# Side-chain swaps in a minibinder for glycerol-3-phosphate dehydrogenase

The target is glycerol-3-phosphate dehydrogenase [NAD(P)+] (gpsA) from Methanothermobacter thermautotrophicus.

Target sequence: MMVTVIGAGSFGTAIAQVLSWNAEMVRLMARRSEVVENINRTRENSAYHPGVKLRDNIEATLMDGSVLEESEYVFMAVPSGNLRSIVRSMNSSLEDKKIVSCIKGIEHPGLKTMSSVIREETGSRTVFSISGPNFADELIRGMTSGITVGASTRYAREIAGLLKSPRIILDHSENVEGVEFCGILKNVYAVAMGILDGQITGENHRHSLLTLCFREMNLILNEMGYGELHDRFCGFGDFLLTSTTDKSRNRTLGLMLGKKMRLSEDSTITIESLRSIRAIRELTEGLELPVLEMVYQTMQEPENVNLYIREFQERISRPEF

Starting binder: SEKEKIVEEFRKRMREAEKLLEEAAETGDREQAEELIEEAWEIAEEARDYAEELGDPELEQRAWEMEYQIAYTHFEIAEWFGDKEQARKSWRIFYRAWRQIRELRRELR

All structures and binding effects described here are computed rather than measured.

## 1. What does Y95F + R102Y + R105T do to the starting binder?

Computed binding stays just as poor. With or without these helix 4 swaps, the binder cannot be placed reliably on the target. The starting design remains the reference, the best design so far, on which each trial builds.

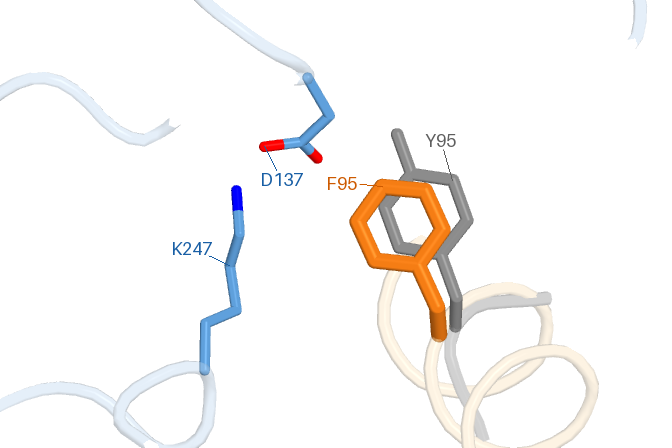
Y95F near target D137 and K247, with the old binder overlaid on the new, the old side chain gray, the new one orange and target residues blue. Throughout, dashed lines are the polar contacts of just the one model drawn; the text counts only contacts that most of the models share.

## 2. How does Q61R + Q69R + R105E fare?

Predicted binding is no better. Helix 3 gains positive charge and helix 4 has a charge reversed, but no dependable binding position emerges, and the swaps are dropped.

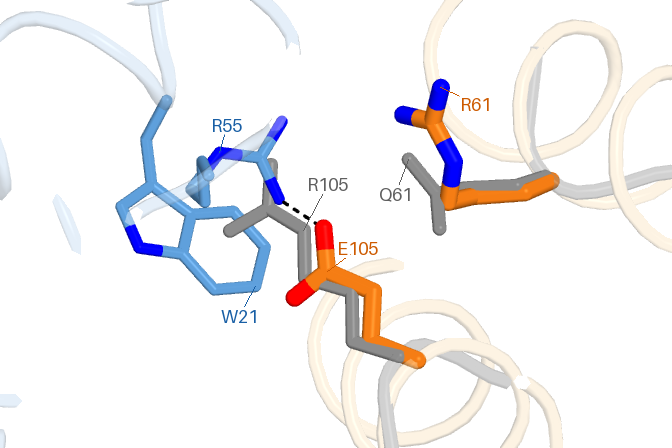
R105E and Q61R in overlaid binders, with target W21 and R55.

## 3. What about Q61R + F94L + R105E?

This set is computed to bind as poorly as the reference, which stays. Pairing the same two charge swaps with a smaller hydrophobic residue in helix 4 leaves no trustworthy contacts to interpret.

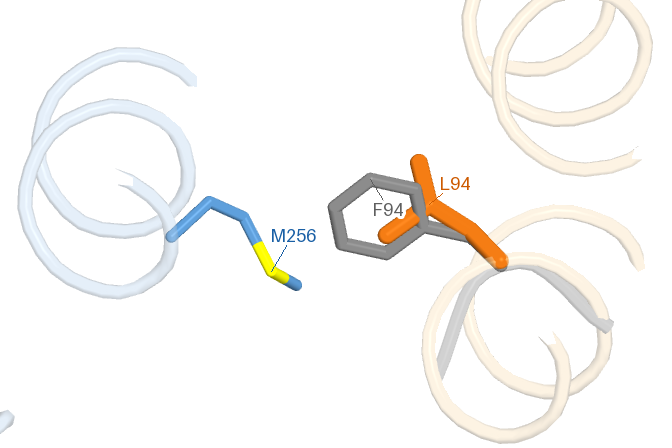
F94L in overlaid binders, with target M256.

## 4. Does E65W + Y68E + E103K change anything?

Computed binding remains poor. Helix 3 trades the places of an acid and an aromatic residue, and helix 4 gains a lysine, yet the placement is still uncertain. Nothing is kept.

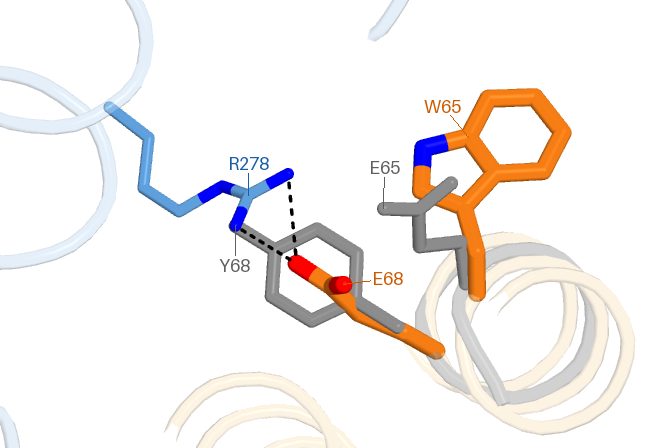
Y68E and E65W in overlaid binders, with target R278.

## 5. What comes of E58K + W80E + R105E + L108Y?

The prediction is as poor as before. These swaps near the ends of helices 3 and 4 yield no credible interface, so the reference stands.

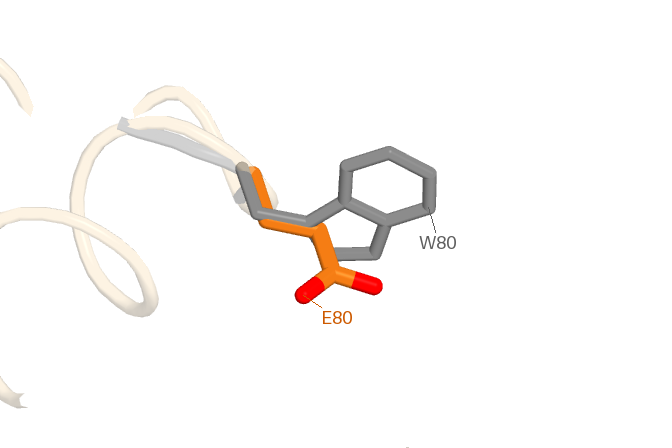
W80E in overlaid binders, with no target residue near enough to draw.

## 6. How does Q61R + Y68E + Q69E + R105E compare?

Computed binding goes up sharply, and this design becomes the reference. The binder, previously without a clear site, now docks. On helix 3, E68 forms a salt bridge with target R278, while E69 pairs with target R275 and rests against target P109. Binder R61 makes no lasting contact, and binder E105 lies near the similarly charged target E282.

Acids facing neighboring arginines on a target helix offer a plausible explanation. Q69E is the only swap not tried earlier, but the combination is also new, so no single swap earns the credit.

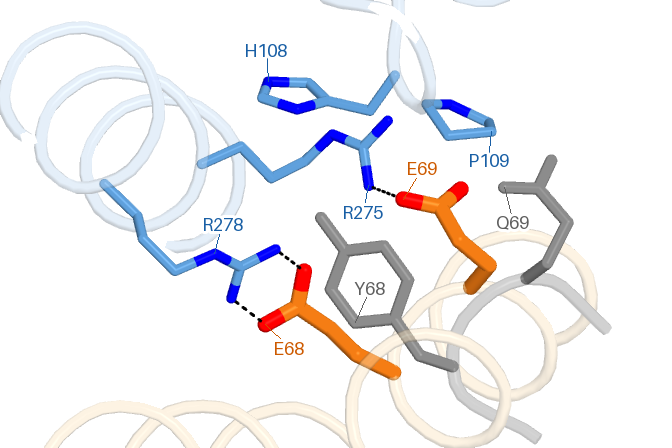
Q69E and Y68E with target H108, P109, R275 and R278.

## 7. What is the effect of E18R?

Predicted binding is about the same, and the swap is not kept. On helix 1, E18 has no regular partner, whereas R18 lies against target P109. Elsewhere, binder R61 gains a salt bridge to target E282, while binder R99 and E103 lose hydrogen bonds to target Q300. The gains and losses may cancel.

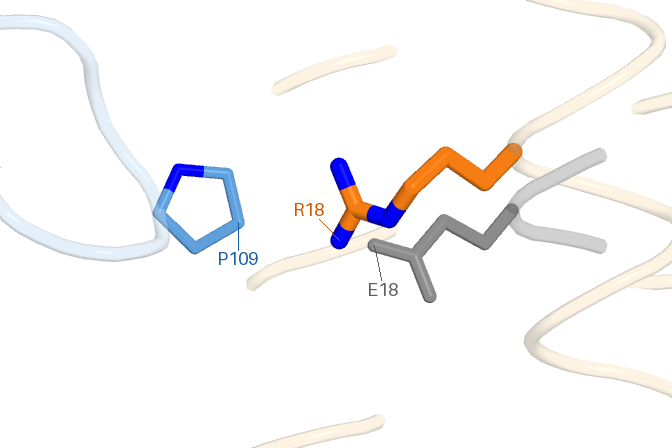
E18R with target P109.

## 8. What happens with E18R + E58K?

The pair is computed to be roughly neutral, leaving the reference in place. Binder R18 only grazes target P109. Position 58, on helix 3, engages the target neither as glutamate nor as lysine, which may be why its charge matters little.

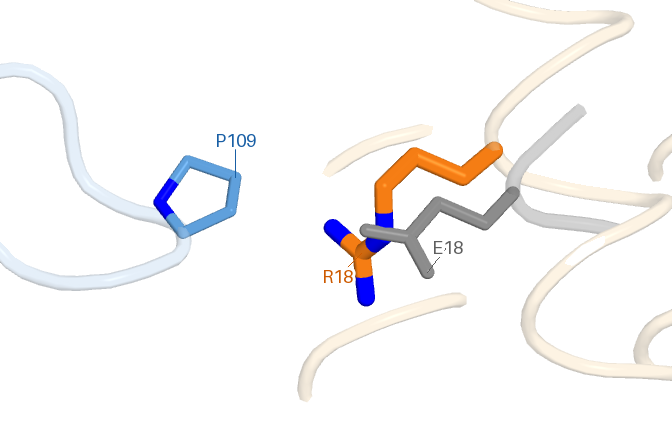
E18R with target P109.

## 9. And with E18R + L108Y?

This pair is predicted to impair binding and is discarded. Binder R18 again reaches target P109, while position 108 on helix 4 has no consistent contact before or after. Binder I101 loses its packing against target R278, and binder R61 nears that same positive charge, though it also pairs with target E282.

Since E18R alone is neutral, suspicion falls on adding L108Y in this setting, but no direct contact explains it.

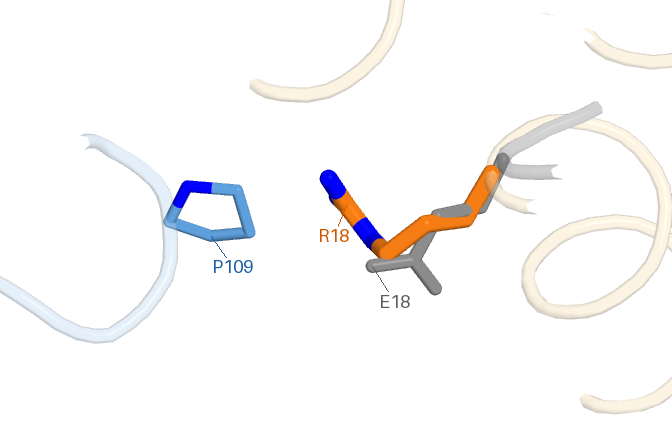
E18R beside target P109.

## 10. Does E103K matter?

Computed binding hardly moves, so E103 stays. This helix 4 glutamate hydrogen-bonds to target Q300 but sits near the acidic target E301. Lysine removes the like-charge pairing and only brushes Q300, so any relief may be offset by the lost bond.

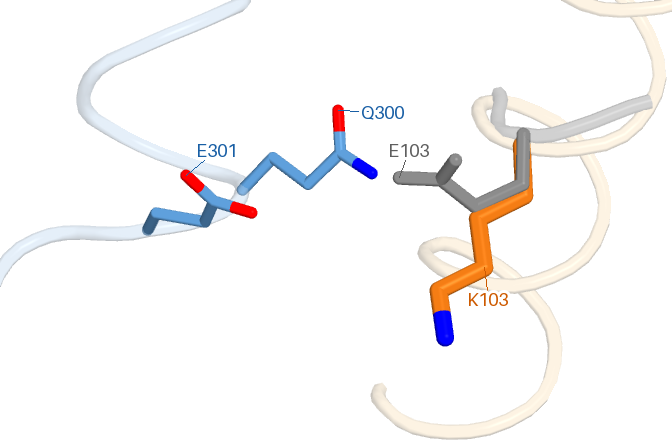
E103K with target Q300 and E301.

## 11. How does the binder respond to Y72W?

Computed binding goes down steeply, and Y72 is retained. This helix 3 tyrosine nestles against target I271 and R275 and hydrogen-bonds to target E272. With tryptophan, the binder no longer has a reliable placement. The larger ring system probably fits badly, and it lacks tyrosine's hydroxyl.

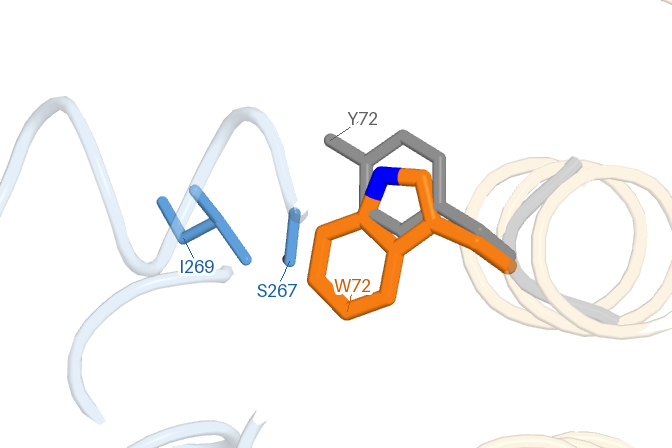
Y72W in overlaid binders, with target S267 and I269.

## 12. What does E65W do on its own?

It is predicted to improve binding and joins the reference. On helix 3, E65 sits close to another acid, target E282, whereas W65 packs against target L111, R278 and E282. The likely benefit is trading repulsion for a broad ring that covers leucine and the carbon stems of charged side chains.

The same swap brings no predicted gain in trial 4, with different partners, suggesting that it needs a binder already seated here.

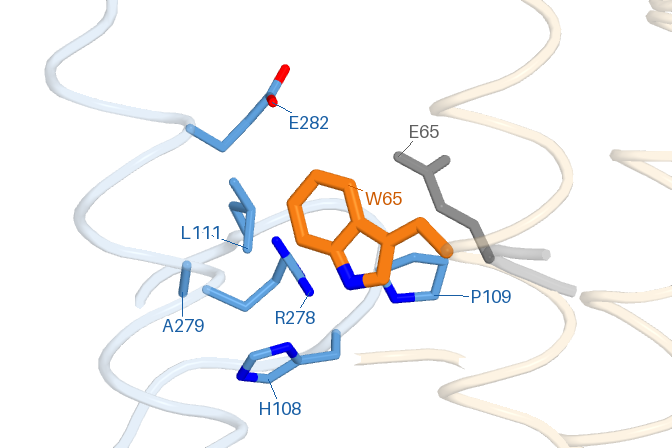
E65W with target H108, P109, L111, R278, A279 and E282.

## 13. Where does E58K + W80E lead?

Predicted binding is essentially unchanged, and neither helix 3 swap is adopted. Binder E58 now lies near the acidic target E282 and E285, and lysine ends that pairing without finding a partner. Binder W80 leans on target R31, a contact that glutamate gives up. Binder E22 and E26 also lose salt bridges to target R88. Reduced repulsion may balance these losses.

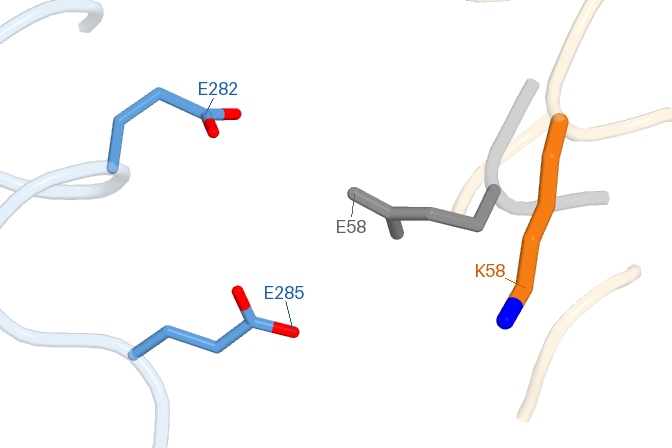
E58K with target E282 and E285.

## 14. What follows from W65E + E68M + E69R?

The set is computed to be strongly unfavorable and is rejected. Helix 3 loses the W65 packing and its salt bridges to target R278 and R275. The binder docks differently: its E65 pairs with target K259, its E65 and M68 touch target M261, and its R69 approaches the positive target R262.

The result supports the value of this stretch as a group, without showing which loss costs most.

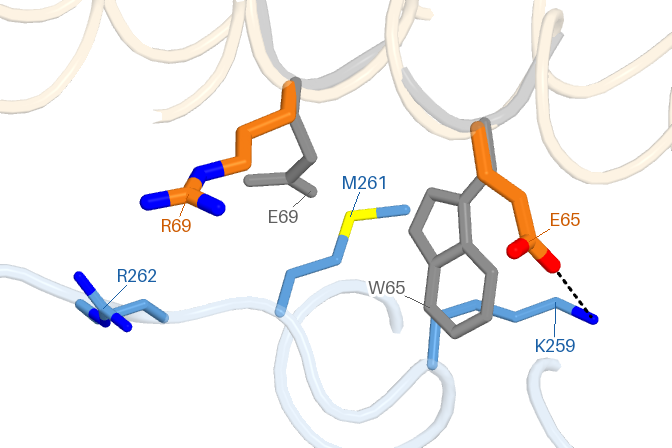
W65E and E69R in overlaid binders, with target K259, M261 and R262.

## 15. How does E18R + E79K + L108Y turn out?

Computed binding goes up, and all three swaps enter the reference. Binder position 18 exchanges packing against target P109 for a hydrogen bond to the backbone of target H108. On helix 3, E79 only skims target T268, while K79 hydrogen-bonds to the backbone of target D266. Binder position 108 still has no stable contact.

Long, positive side chains can donate hydrogen bonds to exposed loop carbonyls, and lysine may also suit the acidic loop around target D266. The contrast with trial 9 points toward E79K, but W65 is now present too, so its effect is not isolated.

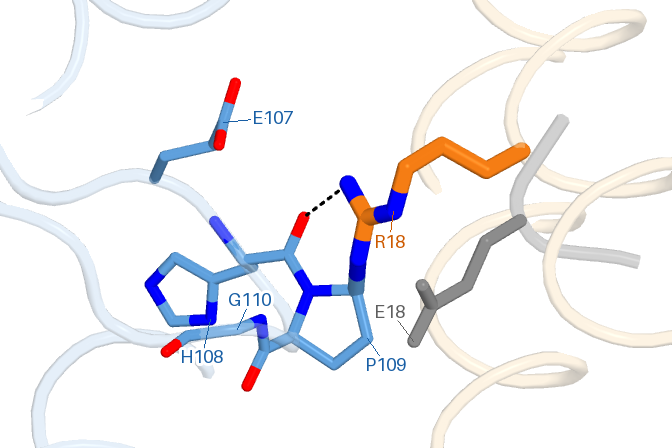
E18R with target E107, H108, P109 and G110.

## Which design is best overall?

The trial 15 design, carrying E18R + Q61R + E65W + Y68E + Q69E + E79K + R105E + L108Y, is predicted to bind far better than the start. Confidence in its modelled interface is moderate.

Final binder: SEKEKIVEEFRKRMREARKLLEEAAETGDREQAEELIEEAWEIAEEARDYAEELGDPELERRAWWMEEEIAYTHFEIAKWFGDKEQARKSWRIFYRAWRQIRELEREYR

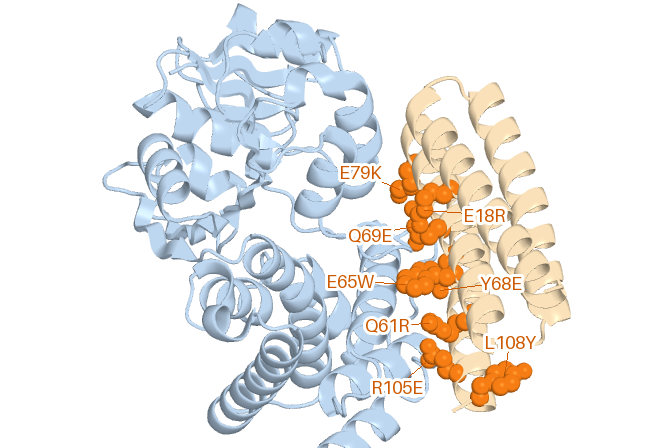
The final complex, with the target pale blue, the binder pale orange and side chains that differ from the start as orange spheres.

## What does this target want from a binder?

The predictions favor a helix 3 that mixes aromatic packing with acids. Single swaps give the clearest evidence: tryptophan at binder position 65, against target L111, R278 and E282, and tyrosine at 72, against target I271, E272 and R275. Grouped swaps support glutamates at binder positions 68 and 69, facing target R278 and R275, and more tentatively basic residues at 18 and 79 that reach loop backbones.

In the final model, helix 4 lays W91, F94, Y95 and W98 over a surface including target L263, I271, L274 and Y296. Binder R61 and E105 form salt bridges with target E282 and R281, respectively. None of these is tested alone.

The predictions disfavor tryptophan at binder position 72, an acid at 65 beside target E282, and replacing the W65, E68 and E69 group. They give little reward for an added contact or a relieved repulsion when other contacts are lost in exchange.